Scientist: This site on the YppF family protein from Mesobacillus maritimus mixes arginines and acidic groups with exposed aromatics, so an antibody Fv faces both charged and greasy surfaces. Numbering is sequential along each chain.

The target: MTVQELTCMFTQVRKHTPEHVNELLDFAKRAYVQNEISFNDYRSLMRELELQGAVTPEDLKQLSQDVFF

The starting Fv: VH: QVQLVQSGAEVKKPGASVKVSCKASGYTFTDYVFVWVRQAPGQGLEWMGDLMDDPIDTFYSENFKGRVTMTRDTSTSTVYMELSSLRSEDTAVYYCAREEEGEGAPAHWGQGTLVTVSS VL: DIQMTQSPSSLSASVGDRVTITCQASQDISDELSWYQQKPGKAPKLLIYYANNLADGVPSRFSGSGSGQDYTLTISSLQPEDFATYYCLQSYRPSRTFGQGTKLEIK

This is the structural model for those sequences.
């Protein structure tokens, strides 16, 4: 399962698009706990969402300081 | 070419701890899942846990939870598995393995480390 | 835990034979199944991931099939180097669990 597929699931269930990647991480965790996605899918989504900035507040703060516009 | 080289065989007494190392080479070390699997003599394979990049994300088998700790040291490209409160039934070959991206299965294996627990 | 039951526990076959090994899960594992070959004194070698994908460097005589609870490893024409023990692994839910193994002996 890809993050794009997870986003589609989120939007269909919640009736809005996610505003932050941490909402997708929370949604993926709930889907995993409810047996809606596999352990492998959950691990893969966690890793991909972390690459997109779904990290601790400290990591998000560090990343925003390093980005150039 | 991925290579995983494990530490040498160990002999331990019941109640002791063992720490097995697994040094990775031939790729960028970060952002890979490492898996620990053991095999008792003449027996099948047993999953011990998945070491994720963030320790809080690491998954342990419930059969070992509380006795096993998995860590990584990015400065030496090495992952570790420590098993405490050893018992005779912990005598096994311990394997580290790395998953390949997109496969969700341990694909690259170390040579194994024999740990013998005897009184 | 999801129990993985392999059949048969052992078998003997001749070079050139078609061999099948099955793995049954105690529940639906949604294709989160991999197959391994292990030779004596060696680490396991990944053959198949996600039920039917051939891993890099694995001969095309190996194939995987099945879905839900029932999965099959097939060797289309057995070779002398295929003497080994074969394991399945489910990764649908922790604890990840191996089947008990199937020992393949060459006649």
């Amino acid at each position: 399962m890809t993050v794009q597929e997870l986003t589609c699931m989120f939007t269909q269930v919640r009736k809005h698009t996610p505003e932050h990647v941490n909402e997708l991480l929370d949604f993926a965790k709930r889907a995993y706990v409810q047996n809606e996605i596999s352990f492998n899918d959950y691990r893969s989504l966690m890793r991909e969402l972390e690459l997109q900035g779904a990290v601790t507040p400290e990591d998000l703060k560090q990343l925003s300081q390093d980005v150039f516009f | 070419q991925v290579q995983l080289v494990q530490s040498g065989a160990e002999v331990k007494k019941p109640g002791a701890s063992v720490k097995v190392s697994c040094k990775a080479s031939g790729y960028t070390f970060t952002d890979y899942v490492f898996v620990w699997v053991r095999q008792a003599p003449g027996q099948g394979l047993e999953w011990m846990g998945d070491l994720m990049d963030d320790p809080i994300d690491t998954f342990y088998s419930e059969n070992f939870k509380g006795r096993v700790t998995m860590t990584r040291d990015t400065s030496t490209s090495t992952v570790y598995m420590e098993l405490s409160s050893l018992r005779s039934e912990d005598t096994a070959v311990y394997y580290c393995a790395r998953e390949e991206e997109g496969e969700g299965a341990p694909a690259h294996w170390g040579q194994g480390t024999l740990v013998t627990v005897s009184s | 835990d999801i129990q993985m039951t392999q059949s048969p526990s052992s078998l003997s076959a001749s070079v050139g034979d078609r061999v099948t090994i099955t793995c049954q899960a105690s529940q639906d594992i949604s294709d989160e199944l991999s197959w391994y070959q292990q030779k004596p004194g060696k680490a396991p070698k990944l053959l198949i991931y996600y039920a039917n994908n051939l891993a890099d460097g694995v001969p095309s005589r190996f194939s995987g099939s099945g879905s839900g609870q029932d999965y099959t490893l097939t060797i289309s024409s057995l070779q002398p180097e295929d003497f080994a023990t074969y394991y399945c692994l489910q990764s649908y839910r922790p604890s990840r669990t191996f089947g008990q193994g199937t020992k393949l002996e060459i006649k």

Colleague: Every structure and outcome here is computed from a model of the interface, not measured.

Scientist: VH G104 hydrogen-bonds through its backbone to target N40, and VL P94 rests against target F39. Does VH G104P/VL P94I make a better binder?

Colleague: No, a worse one is predicted, with no reliable pose. Proline may distort the VH loop, but neither mutation is isolated.

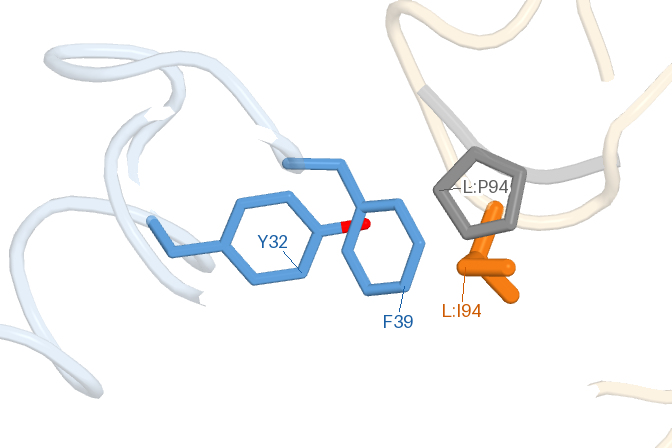
VL P94I beside target Y32 and F39, with the old side chain gray, the new orange and target residues blue. Each close-up shows one of several predicted models, with close polar atoms joined by dashes; a bond that most other predictions lack is treated as absent in the text.

Scientist: VH D31's backbone bonds to target R47, and VH F59 touches target F39, Y42 and R43. What does D31Y/F59V do to the interaction?

Colleague: It loosens the predicted interaction, leaving the docking uncertain. Valine may be too short to replace the ring.

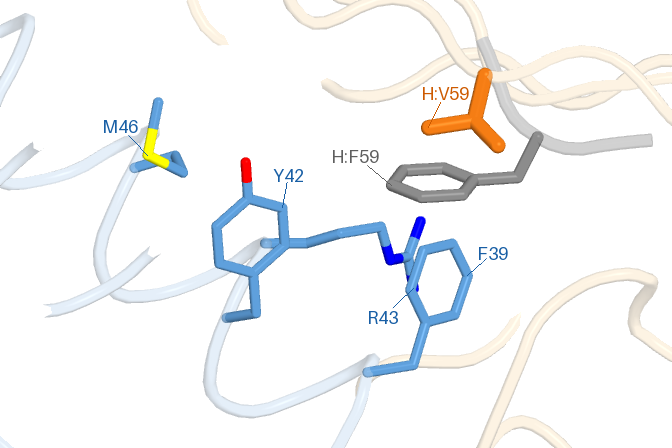
VH F59V with target F39, Y42, R43 and M46.

Scientist: VH E99 forms a salt bridge with target R43, while VH G104 bonds to target N40. Would E99Y/G104N be a gain or a loss?

Colleague: A predicted loss, without a trustworthy structure. Removing the charge pair is a plausible cause.

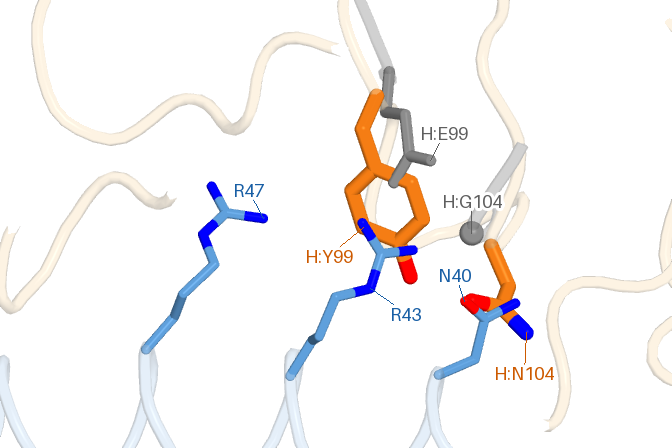
VH E99Y/G104N overlaid on the template pose, near target N40, R43 and R47.

Scientist: VH D57 touches target M46 near the like-charged target E50, and VL R93 hydrogen-bonds to target N35. How does VH D57R/VL R93H affect binding strength?

Colleague: Predicted strength decreases. The placement is too uncertain to explain why.

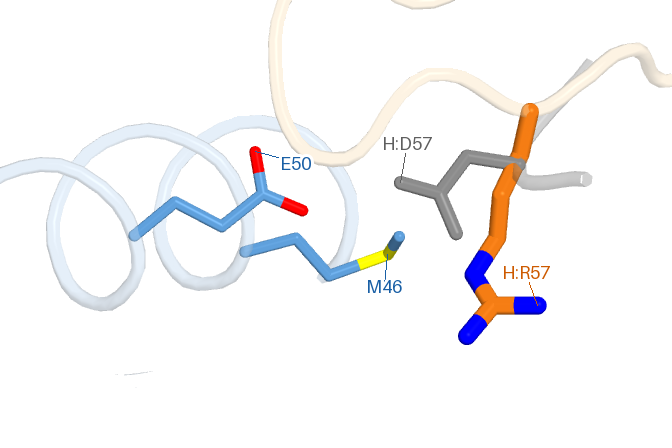
VH D57R overlaid on the template pose, near target M46 and E50.

Scientist: VH V33 lies against target R47. Does V33W improve the binder?

Colleague: Yes, in the prediction, and this becomes the template. Tryptophan hydrogen-bonds to target R43's backbone and contacts target R43 and M46. VH E101 gains contact with target R47, while VH M52 loses target R43. The indole probably helps by supplying a broad face and a hydrogen-bond donor, both absent from valine.

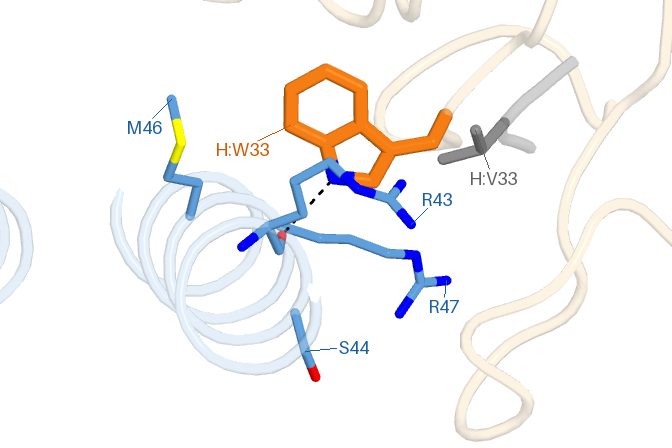
VH V33W among target R43, S44, M46 and R47.

Scientist: VH Y32 now touches target R47, and VH D57 still meets target M46. Say what Y32E/D57K does to the interaction.

Colleague: It greatly loosens the modelled interaction, and no dependable pose emerges. Lost aromatic packing or the charge reversal could be responsible.

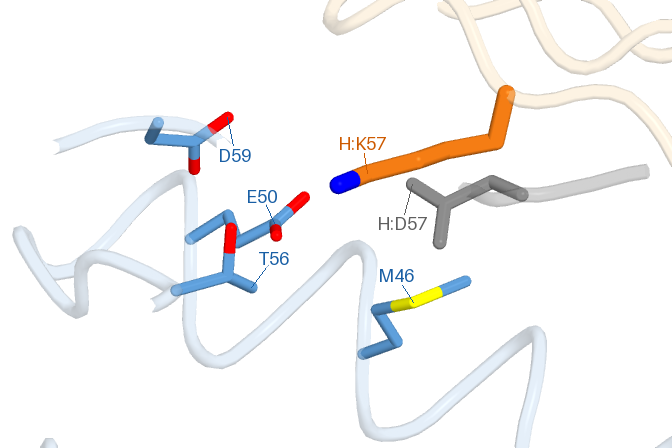
VH D57K with target M46, E50, T56 and D59.

Scientist: VL Y92 touches target S38 and shares a backbone hydrogen bond with target F39, which VL P94 also contacts. Is Y92D/P94I a gain or a loss?

Colleague: A computed gain, and both are carried forward. D92 keeps the backbone bond but loses S38. I94 retains F39 and adds packing and a backbone hydrogen bond to target Y32. VL R93 also engages that tyrosine, while VL S91 stops packing against target N40. Reaching the tyrosine may explain the gain, but neither mutation earns sole credit, and P94I also appears in the unfavorable VH G104P variant.

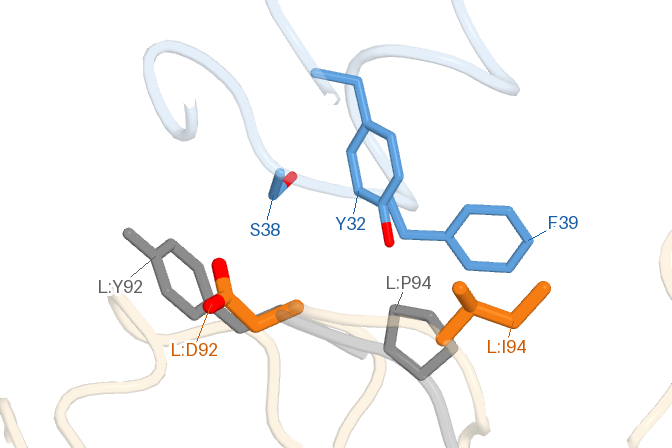
VL Y92D/P94I beside target Y32, S38 and F39.

Scientist: VH E101 has no consistent contact in this template, while VL R93 bonds to target N35 and the backbones of target Y32 and I37. What is the impact of VH E101K/VL R93S?

Colleague: Expected binding strength falls sharply, with the docking unresolved. Serine probably cannot span arginine's network, and lysine may be repelled by the target's arginines.

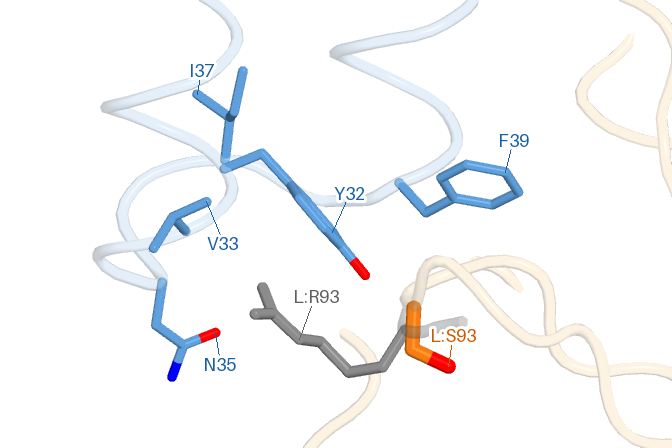
VL R93S overlaid on the template pose, near target Y32, N35 and I37.

Scientist: VL E32 hydrogen-bonds to target S38 and N40, near target D41. Paired with a change at the unengaged VH E101, does VH E101R/VL E32Y make a better binder?

Colleague: No, a far worse one is predicted, with no convincing pose. Losing two acids may cost both hydrogen bonds and charge complementarity.

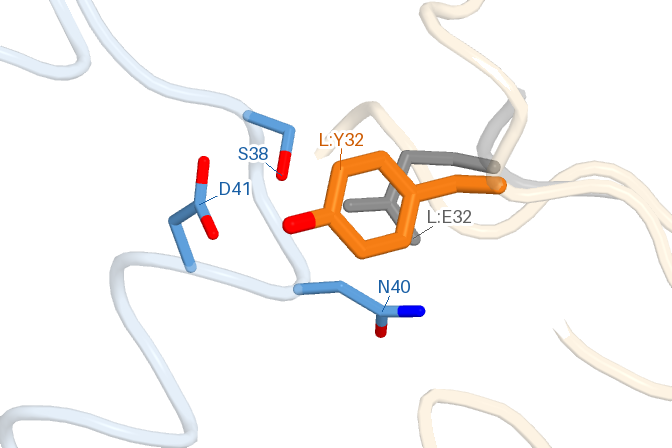
VL E32Y overlaid on the template pose, near target S38, N40 and D41.

Scientist: VH F59 contacts target F39, Y42, R43 and M46, and VL R93 holds target Y32, N35 and I37. What does VH F59M/VL R93Y do?

Colleague: It loosens the computed interaction severely. The new contacts are uncertain, but methionine lacks the flat ring and tyrosine lacks arginine's several donors, so either could matter.

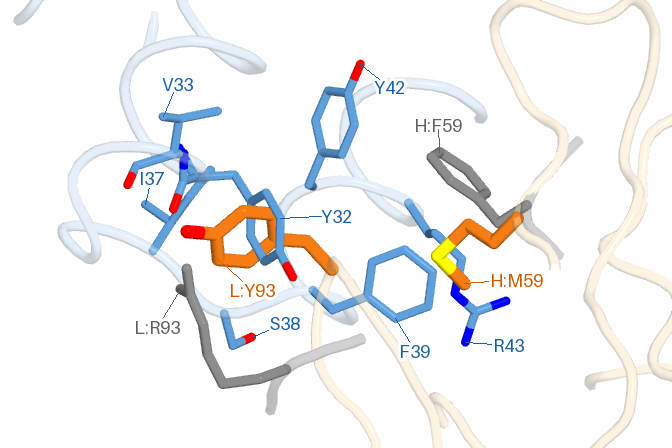
VH F59M/VL R93Y overlaid on the template pose, near target Y32, I37, F39, Y42 and R43.

Scientist: Neither VH P55 nor VH I56 keeps regular contact with the target. Would P55S/I56R be a gain or a loss?

Colleague: A predicted gain, giving the new template. S55 just grazes target E50, and R56 leans on target Q62. Arginine may suit the nearby acids, or removing proline may relax the loop, but these sparse contacts settle little.

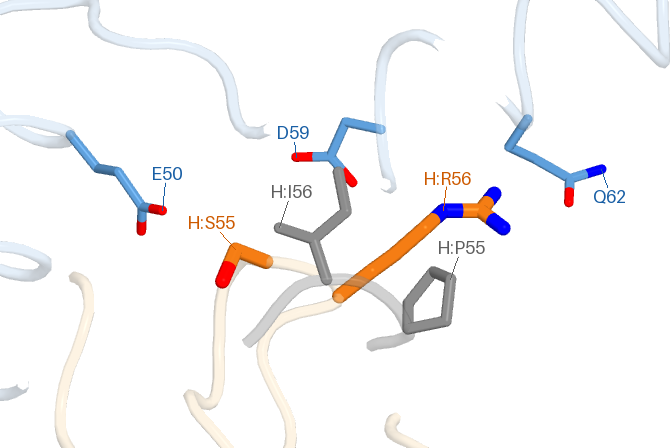
VH P55S/I56R near target E50, D59 and Q62, with the old binder overlaid on the new pose.

Scientist: VH D57 still touches target M46 near target E50. How does D57R alone affect binding strength?

Colleague: Predicted strength drops steeply, and the complex has no reliable arrangement. The apparent repulsion from E50 suggests the opposite, so the contacts don't explain this.

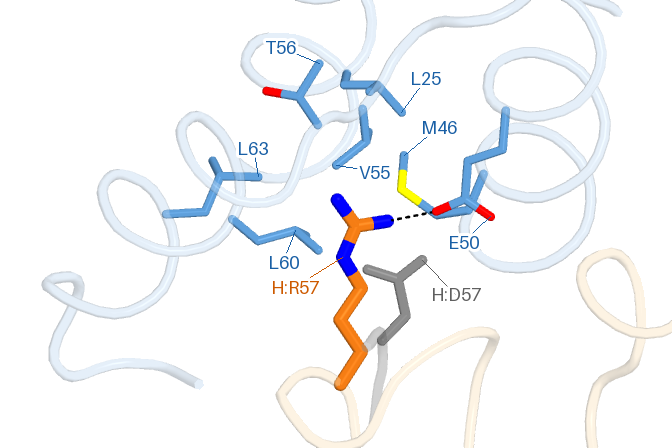
VH D57R with target M46, E50 and T56.

Scientist: VL R96 touches target F39, close to the like-charged target R43. Together with that mutation beside target M46, does VH D57R/VL R96Q improve the binder?

Colleague: No, it is modelled as far worse, with no credible docking. D57R could account for that by itself.

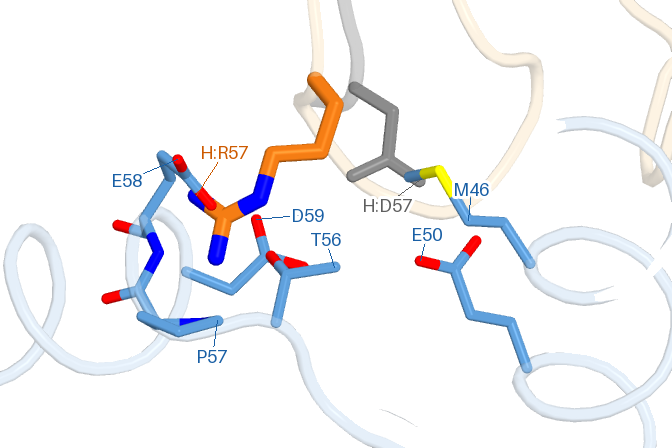
VH D57R overlaid on the template pose, near target M46, E50 and D59.

Scientist: VH G104 has its backbone bond to target N40. Say what G104I does to the interaction.

Colleague: It greatly loosens the predicted interaction. Isoleucine contacts target F39, N40 and R43, but the hydrogen bond disappears and the pose shifts. There is probably little room for a side chain, consistent with the proline and asparagine variants.

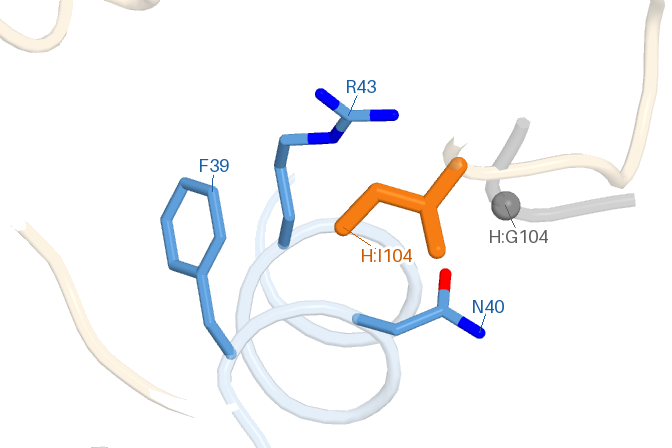
VH G104I against target F39, N40 and R43.

Scientist: With VL R96 against target F39 and near target R43, is R96Q alone a gain or a loss?

Colleague: A large computed loss. Glutamine keeps F39 and hydrogen-bonds to R43, while VH Y32 gains target R47 and VH M52 gains target E50. However, VH F59 loses R43. Arginine may organize this junction, though the contacts explain so large a loss poorly.

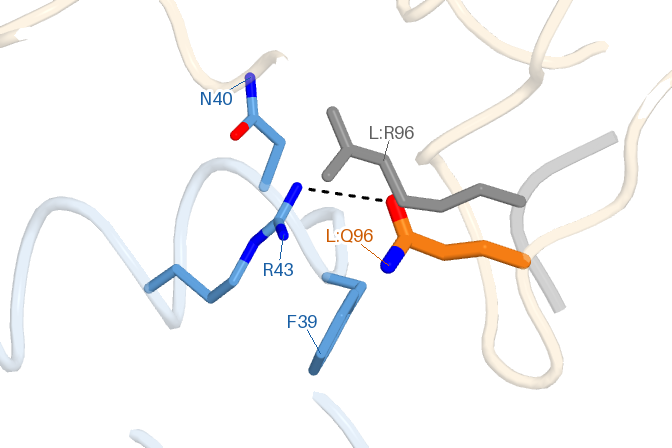
VL R96Q beside target F39, N40 and R43.

Scientist: Starting from those same contacts, glycine with target N40 and arginine with target F39, what is the impact of VH G104I/VL R96Q?

Colleague: Expected binding strength decreases greatly. I104 has no lasting contact, Q96 retains F39, and VL S91 regains packing against N40. Neither mutation appears to compensate for the other.

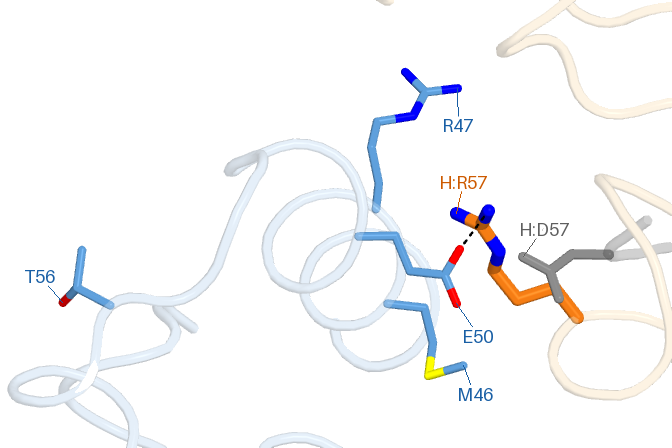
VH D57R with target M46, R47, E50 and T56.

Scientist: That mutation of VH G104 can also be paired with one at VH D57.

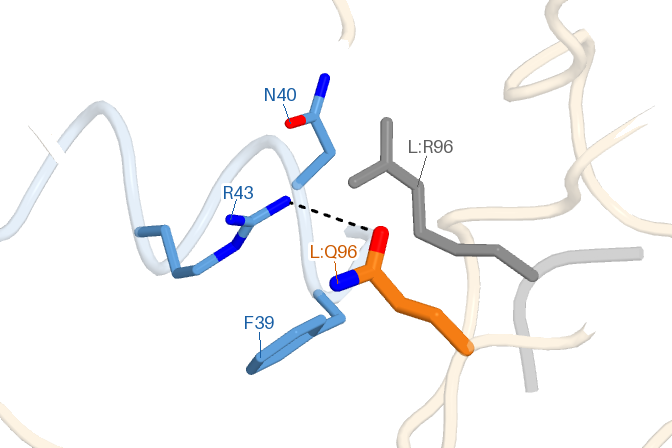
VL R96Q with target F39, N40 and R43.

Scientist: Which design comes out best?

Colleague: VH D57R/G104I, which precedes the G104I/R96Q pairing, is also predicted to be far worse than the template, with no reliable pose. The best carries VH V33W/P55S/I56R and VL Y92D/P94I. It is predicted to be far better than the start, with a moderately confident interface in which VH E101 forms a salt bridge with target R47.

Its sequence: VH: QVQLVQSGAEVKKPGASVKVSCKASGYTFTDYWFVWVRQAPGQGLEWMGDLMDDSRDTFYSENFKGRVTMTRDTSTSTVYMELSSLRSEDTAVYYCAREEEGEGAPAHWGQGTLVTVSS VL: DIQMTQSPSSLSASVGDRVTITCQASQDISDELSWYQQKPGKAPKLLIYYANNLADGVPSRFSGSGSGQDYTLTISSLQPEDFATYYCLQSDRISRTFGQGTKLEIK

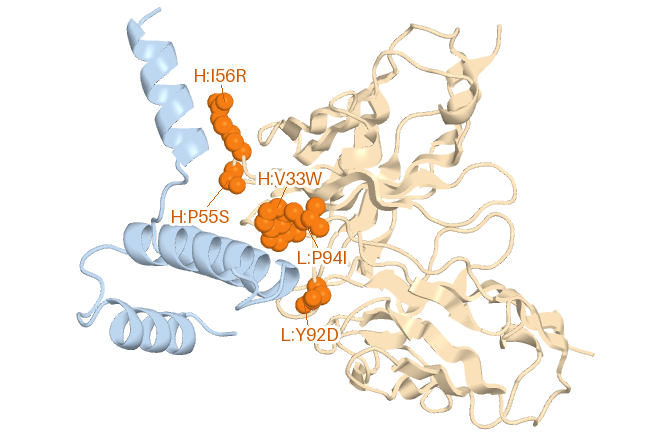
The final complex, with the target pale blue, the binder pale orange and side chains differing from the start as orange spheres.

Scientist: What does this target want from a binder?

Colleague: The predictions favor acids at VH 50, 99 and 101 facing target R43 and R47, with tryptophan at VH 33 and phenylalanine at VH 59 covering the neighboring helix surface. In VL, they favor E32's hydrogen bonds and a D92, R93, I94 loop engaging target Y32, N35 and F39. VH S55 and R56 help as a pair at the edge. Several of these preferences rest only on paired mutations or modelled contacts. The clearest things to avoid are bulk at VH G104, a positive charge at VH D57 and glutamine at VL R96, even where a swap seems to relieve repulsion.